# Shaping an antibody against a Tox-PL-2 domain

How does an antibody grip a surface where greasy leucine and isoleucine lie among glycines, amides and charges? It must cover the former while compensating polar groups for the water they lose. That is the problem at this site on the Tox-PL-2 domain-containing protein of Flavihumibacter sp. CACIAM 22H1.

Target: MPDGRDVSKIVKGAGGEVRIFEINIGKNGLIGTPTKQLADNGMHRYVEVSIGNEVRIYDNFHPDGILKNDYIKEIGGIINGRIIEGEELIKSAKLIK

Starting antibody Fv: VH: QVQLVQSGAEVKKPGSSVKVSCKASGGTLSKSTVSWVRQAPGQGLEWMGWIYPGDGRTNYAQKFQGRVIITADESSNTAYMELNSLKSEDTAVYYCAKLPSDEDYDDDSDPIYALAIWGQGTMVTVSS VL: DIVLTQTPLSLPVSLGDQASISCRSSQSLLDGSNSLLFHWYLQKPGQSPKLLIYKVSNRFSGVPDRFSGSGSGTDFTLKISRVEAEDLGVYFCSQANPRFRLTFGAGTKLELK

Predicted starting complex, target first:
Amino acid sequence: MPDGRDVSKIVKGAGGEVRIFEINIGKNGLIGTPTKQLADNGMHRYVEVSIGNEVRIYDNFHPDGILKNDYIKEIGGIINGRIIEGEELIKSAKLIK
Amino acid sequence: QVQLVQSGAEVKKPGSSVKVSCKASGGTLSKSTVSWVRQAPGQGLEWMGWIYPGDGRTNYAQKFQGRVIITADESSNTAYMELNSLKSEDTAVYYCAKLPSDEDYDDDSDPIYALAIWGQGTMVTVSS
Amino acid sequence: DIVLTQTPLSLPVSLGDQASISCRSSQSLLDGSNSLLFHWYLQKPGQSPKLLIYKVSNRFSGVPDRFSGSGSGTDFTLKISRVEAEDLGVYFCSQANPRFRLTFGAGTKLELK
């Protein structure tokens, strides 16, 4: 199974980029989709792969990738009664690599 | 410590609308979702939808989509539920309820993602 | 949306009895993990519902330790070790999906025999 270094080399060879992001909405925050909980500690990492004008997101529930705009519509969060929509979650993400 | 006080009972005719208010005291409404839940006589609880008053986003149960409008007025610390095209089966007690806000947690507490704070209920009777 | 099925719908007891109420959800939200969004409420006659147990097993403030909640996946249970008069009323289970759409069970009426 290729590790992240192998995928990065293939993507860069096709003229694209691989970036790793982390969402952190605070201790005890929940992050999820309508059907799956992604985090119960407020922290979630995902991989962003950009080739040309197409951006795909990979995480533990999207191993084959999902278009970034579809990911934004699917993901959401809550912390201490505050609802956080996917656009705010993604805008708040910090680049790790 | 937060209290929710609802408007008084209403008697309505079929086809009309009702708007129930839910005023918060002892805390701000805008820091967490406010849900509306109804209970027909002798029946169970039925979630109608929520509003996040901080930005006005709503989420409605499918059964009420198109008939319910949930709003909030931050300046008066009040949420509202309006139900249109009333039928006799809409006769029920209507409750507002909310999650605790972040002010209610300490560093070591488990979060409470449950309706811990309830209004007293508003009876709406729809009769022909 | 999630459907919650409570059994029994009516539970006649004598004071001092143990009581057990079941709630089954139509789907599990995560891999057998306890739902962080699964809760129990008690509605006493003439009152609003009140939170009893949150996150499957955590007693809310002021709830006596004779109440306990358990379960995982799709099957959840509320137990009362020794029923007292103030415990009479209707018990509702509740679950939300991770985007916070709520559903309730139909209720279980705990009443004297």

All structures and binding effects here come from prediction, not experiment. Numbering is sequential along each chain. Each round mutates the current lead, initially the starting antibody.

## Round 1: heavy-chain S32D and Y52W

Heavy-chain S32 in CDR-H1 touches target G81, and Y52 in CDR-H2 meets target R82. Would an acid and a larger ring fit?

Result: The pair is predicted to weaken binding greatly. No reliable complex emerges to show why.

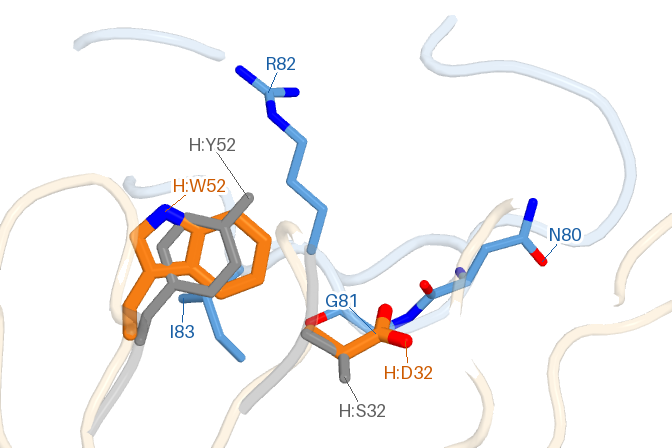
Heavy-chain S32D and Y52W overlaid on the earlier pose near target G81 and R82, with old side chains gray, new ones orange and target residues blue. Each close-up shows one of several predicted models, with close polar atoms joined by dashes; the text follows the consensus of the predictions, so the two can differ.

## Round 2: heavy-chain S32Y and R57N

Heavy-chain S32 borders target G81, while R57 in CDR-H2 bonds to target I83's backbone and pairs with E85. What do tyrosine and asparagine offer?

Result: They are predicted to be very damaging, leaving the docking uncertain. Losing the salt bridge may contribute.

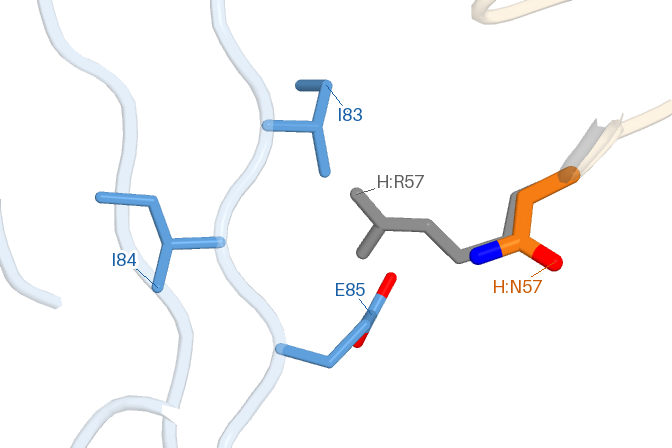
Heavy-chain R57N overlaid on the earlier pose near target I83 and E85.

## Round 3: heavy-chain R57D, light-chain D31Y and F100I

Heavy-chain R57 pairs with target E85, light-chain D31 has no steady partner, and light-chain F100 contacts target I78. What if all three change?

Result: Binding is predicted to diminish sharply, with no dependable pose. An acid facing target E85 might be repelled.

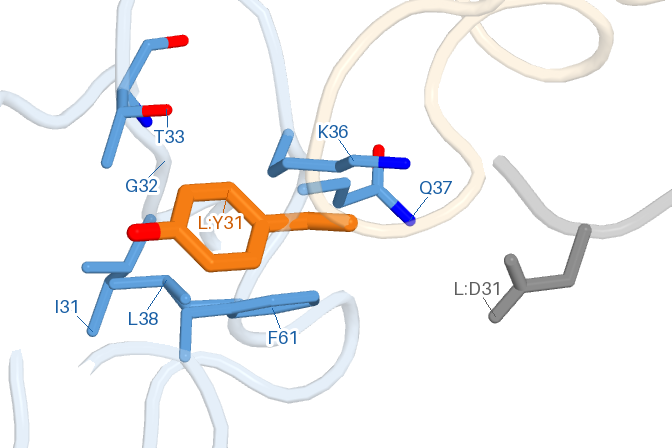
Light-chain D31Y overlaid on the earlier pose near target K36 and F61.

## Round 4: heavy-chain Y52W, R57N and Y105H

Heavy-chain Y52 and R57 cover target R82, I83 and E85, while heavy-chain Y105 grazes target N80. How does this combination fare?

Result: It is predicted to be very harmful, and placement is uncertain. Y52W and R57N are recurring suspects, though neither is tested alone.

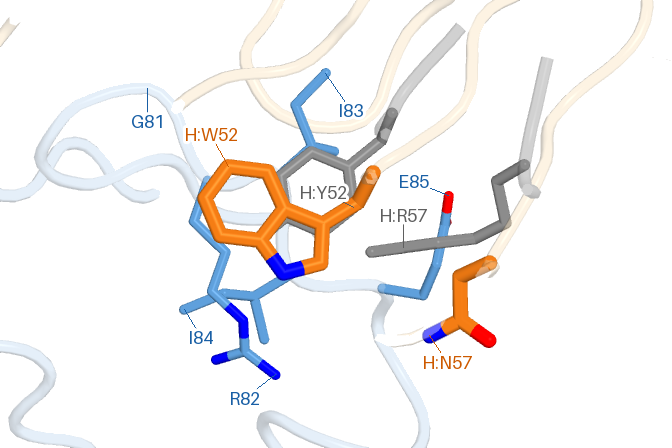
Heavy-chain Y52W and R57N near target R82, I83 and E85.

## Round 5: heavy-chain D102Y, light-chain P98E and R99S

Heavy-chain D102 touches target N80. In CDR-L3, P98 meets target G32, and R99 bonds to target E74 and E85. Does redistributing charge help?

Result: The mutations are predicted to weaken binding severely. No convincing complex forms, perhaps partly because serine lacks arginine's reach.

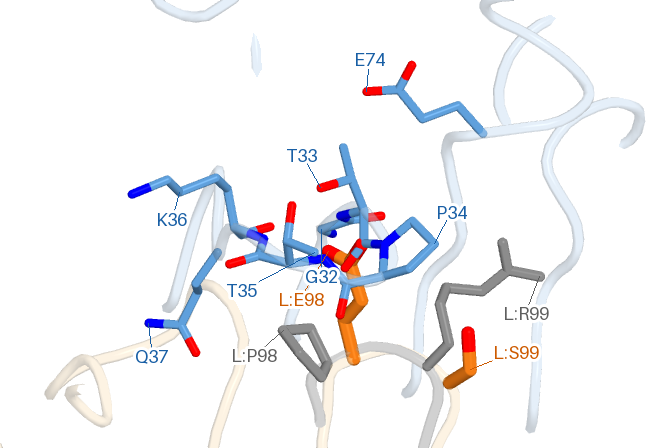
Light-chain P98E and R99S overlaid on the earlier pose near target G32 and E74.

## Round 6: heavy-chain S101T and D102N

In CDR-H3, S101 brushes target N80 and D102 rests against it. What do an added methyl and a neutral amide do?

Result: Together they are predicted to boost binding, and this becomes the current lead. Heavy-chain T101 sits against target N80 and heavy-chain N102 makes a backbone hydrogen bond with it. That closer fit probably outweighs the loss of heavy-chain R57's salt bridge.

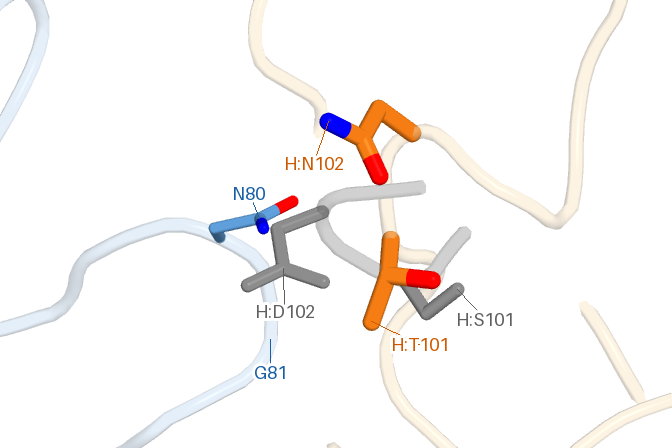
Heavy-chain S101T and D102N beside target N80 and G81.

## Round 7: light-chain L29D and P98F

Light-chain L29 makes no lasting contact, while P98 lies on target G32, T33 and G76. Is there room for phenylalanine?

Result: The pair is predicted to be tolerated, with binding about unchanged, and is not kept. The ring spreads over target L30, I31, G32, K36 and Q37, so wider contact need not mean improvement.

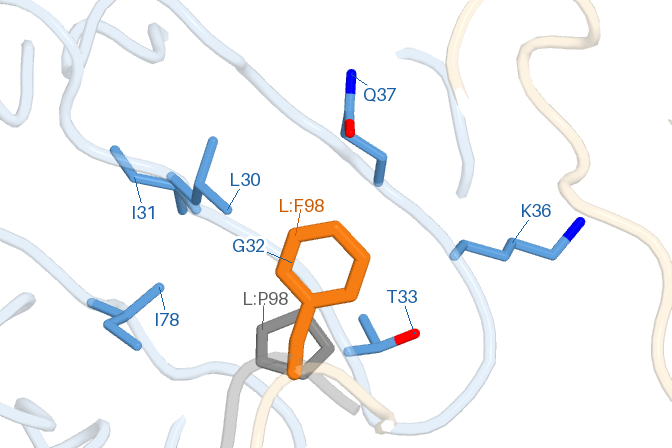
Light-chain P98F among target L30, G32 and Q37.

## Round 8: heavy-chain S109Y, light-chain D31G and F100D

Heavy-chain S109 and light-chain D31 lack steady partners, whereas light-chain F100 touches target I78 and I83. Can an acid replace that ring?

Result: This set is predicted to be highly damaging and yields no trustworthy pose. Burying a charge against isoleucines is a plausible cost.

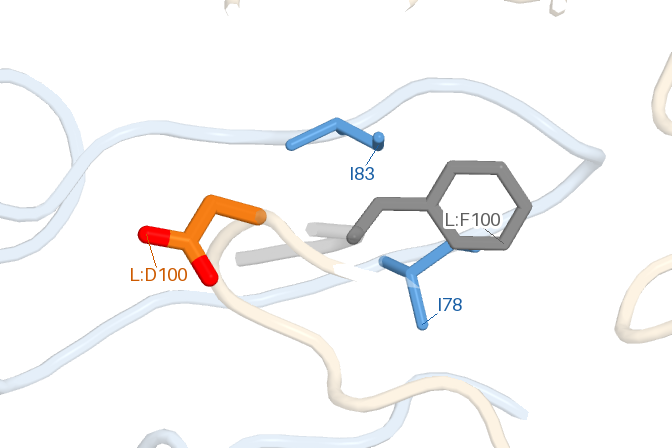
Light-chain F100D beside target I78 and I83.

## Round 9: heavy-chain L99Y, light-chain D31Y and L36M

Heavy-chain L99 meets target G81 and I83, light-chain L36 meets target L30, and light-chain D31 remains unpartnered. Would longer side chains suit?

Result: They are predicted to diminish binding greatly. Crowding is possible, but the docking is too uncertain to tell.

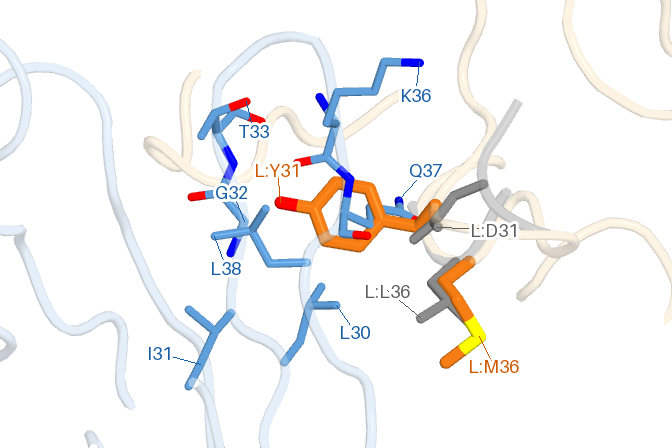
Light-chain D31Y and L36M overlaid on the earlier pose near target L30 and K36.

## Round 10: heavy-chain W50L and L99S, light-chain Q27H

Heavy-chain W50 and L99 both touch target I83, and light-chain Q27 skims target T35. What happens with less bulk around that isoleucine?

Result: The change is predicted to be severely harmful, without a settled pose. Target I83 may lose its hydrophobic cover.

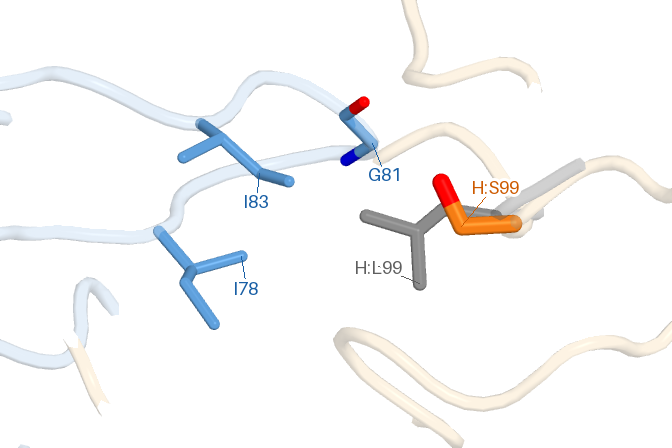
Heavy-chain L99S overlaid on the earlier pose near target I78, G81 and I83.

## Round 11: light-chain P98G and F100M

Light-chain P98 lies on target G32, T33 and G76, and light-chain F100 on target I78 and I83. Is flexibility useful here?

Result: Binding is predicted to weaken drastically, with no clear placement. Removing both rings may leave CDR-L3 too loose.

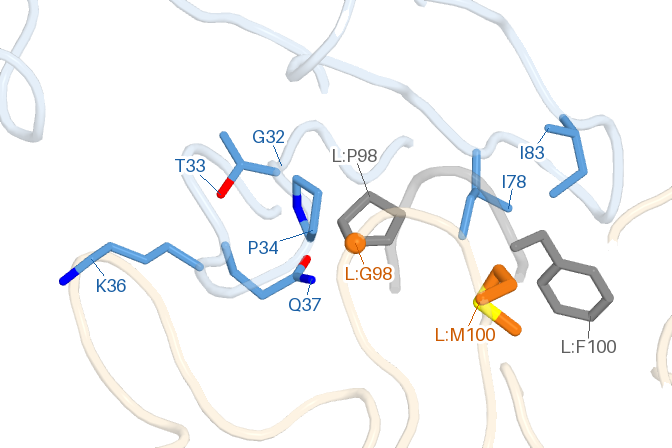
Light-chain P98G and F100M near target G32, I78 and I83.

## Round 12: light-chain L29D, P98F and R99H

Round 7's mutations return alongside a change at light-chain R99, which now bonds to target K73's backbone and touches I75. What does histidine do?

Result: The trio is predicted to strengthen binding greatly and becomes the current lead. Light-chain H99 hydrogen-bonds to target E85 and the E74 and I75 backbones, while light-chain F98 gains a backbone bond with target G77. Only R99H differs from round 7, so it makes the difference in this background, perhaps by seating the loop better.

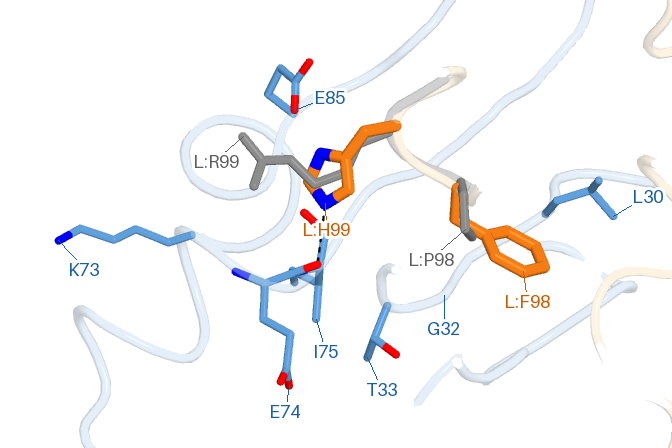
Light-chain P98F and R99H near target L30, E74, I75 and E85.

## Round 13: heavy-chain T101S, light-chain N97Q

Heavy-chain T101 touches target N80, and light-chain N97 touches target P34. Does one carbon at each position matter?

Result: The pair is predicted to be very damaging. Glutamine still meets target P34, but serine scarcely reaches N80 and heavy-chain N102 loses its bond there, suggesting a loosened CDR-H3.

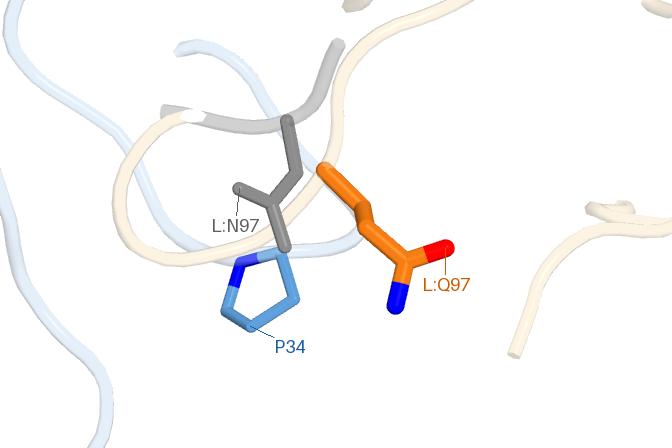
Light-chain N97Q beside target P34.

## Round 14: heavy-chain W50F, light-chain S33I

Heavy-chain W50 spans target I83 and E85, while light-chain S33 grazes target Q37. How do a smaller ring and a greasier CDR-L1 fare?

Result: They are predicted to diminish binding sharply. Isoleucine reaches target K36, but phenylalanine misses E85, and heavy-chain T33 loses a bond to target I83. Either mutation could be responsible.

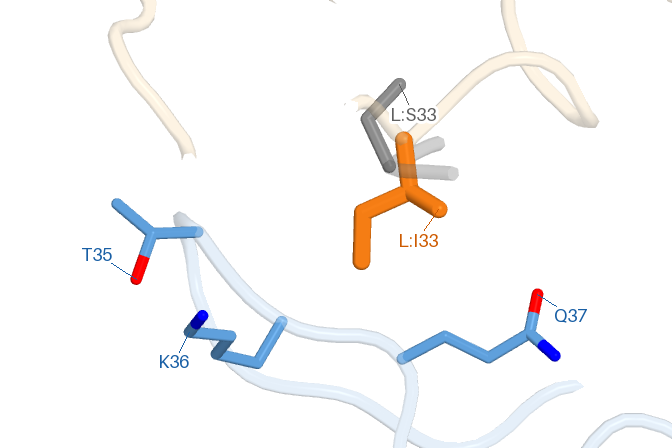
Light-chain S33I near target T35, K36 and Q37.

## Round 15: heavy-chain P100A and A116I, light-chain S33D

Heavy-chain P100 brushes target N80 and G81, heavy-chain A116 has no steady contact, and light-chain S33 skims target Q37. Can such marginal positions matter?

Result: The set is predicted to be helpful and joins the current lead. Heavy-chain A100 bonds backbone to backbone with target G81, possibly because alanine has the NH that proline lacks. The other two gain no contacts, though their contribution cannot be excluded.

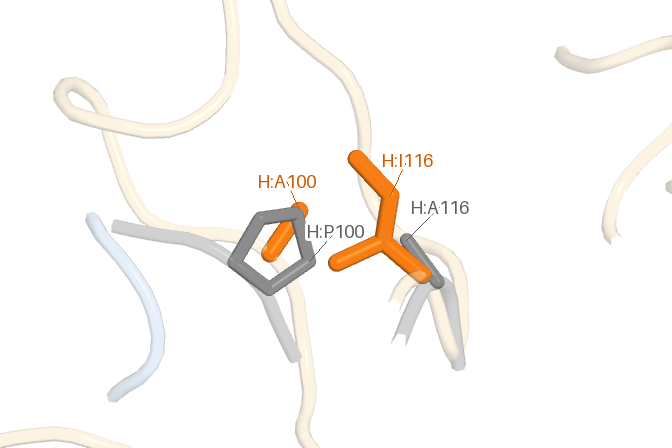
Heavy-chain P100A and A116I, with no target residue near enough to draw.

## Round 16: heavy-chain Y52F, light-chain D31Y and F98S

Heavy-chain Y52 meets target R82, light-chain D31 now pairs with target K36, and light-chain F98 covers the patch around target L30. What follows from rearranging the aromatics?

Result: Binding is predicted to weaken greatly. Contact with target R82 survives, serine bonds to target G32 and tyrosine finds target F61. The lost salt bridge and ring coverage probably count for more.

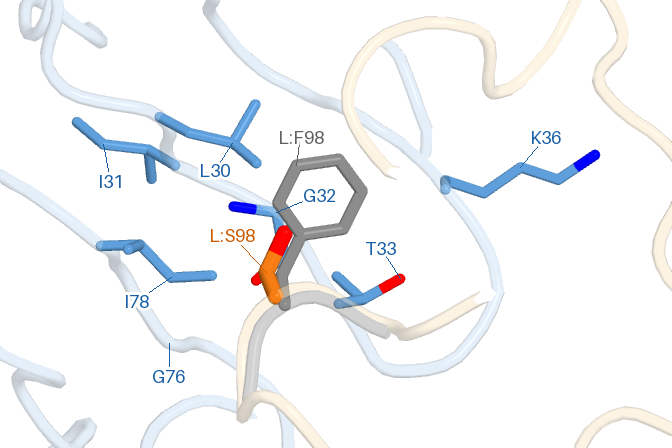
Light-chain F98S near target L30, G32 and K36.

## Round 17: heavy-chain N102Y, light-chain F98T

Heavy-chain N102 bonds to target N80, and light-chain F98 covers target L30, I31, G32, K36 and Q37. Would hydroxyl-bearing side chains serve?

Result: The pair is predicted to be harmful and is dropped. Tyrosine adds a bond to target K27's backbone, and threonine to those of target G32 and T33, but these apparently cannot replace phenylalanine's packing.

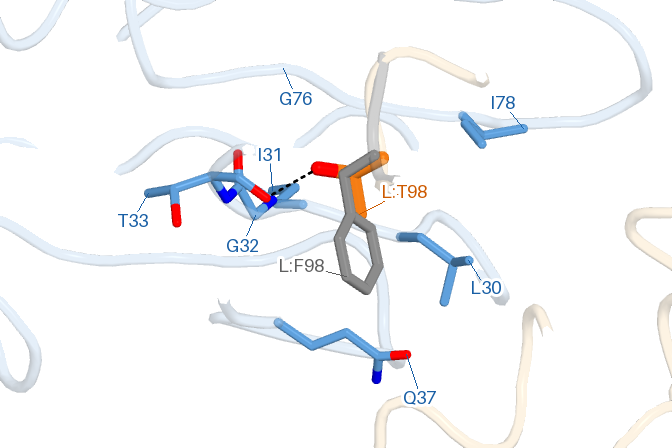
Light-chain F98T near target L30, G32 and T33.

## The final design

The best design comes from round 15 and is predicted to bind far better than the start. It carries heavy-chain P100A, S101T, D102N and A116I with light-chain L29D, S33D, P98F and R99H.

Final sequence: VH: QVQLVQSGAEVKKPGSSVKVSCKASGGTLSKSTVSWVRQAPGQGLEWMGWIYPGDGRTNYAQKFQGRVIITADESSNTAYMELNSLKSEDTAVYYCAKLATNEDYDDDSDPIYALIIWGQGTMVTVSS VL: DIVLTQTPLSLPVSLGDQASISCRSSQSDLDGDNSLLFHWYLQKPGQSPKLLIYKVSNRFSGVPDRFSGSGSGTDFTLKISRVEAEDLGVYFCSQANFHFRLTFGAGTKLELK

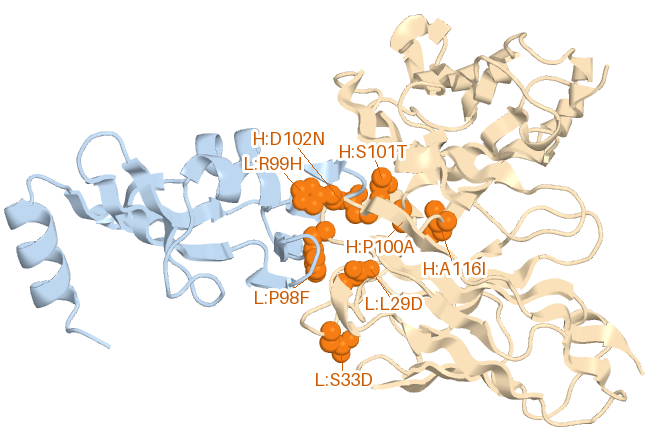
The final complex, with the target pale blue, the antibody pale orange and mutated side chains as orange spheres.

## What this target wants

Around target N80 and G81, the predictions favor backbone hydrogen bonds and a close fit from neutral heavy-chain A100, T101 and N102. In the light chain, they favor aromatic F98 over target L30 to G32 together with hydrogen-bonding H99, and retain acidic D31 beside target K36.

They also favor hydrophobic cover for target I78, G81 and I83, supplied by heavy-chain W50 and L99 and light-chain F100. Variants replacing these, heavy-chain Y52 or heavy-chain R57 all fare poorly, although always alongside other mutations. The predictions argue against charge on the isoleucine patch and small or acidic residues at light-chain position 98.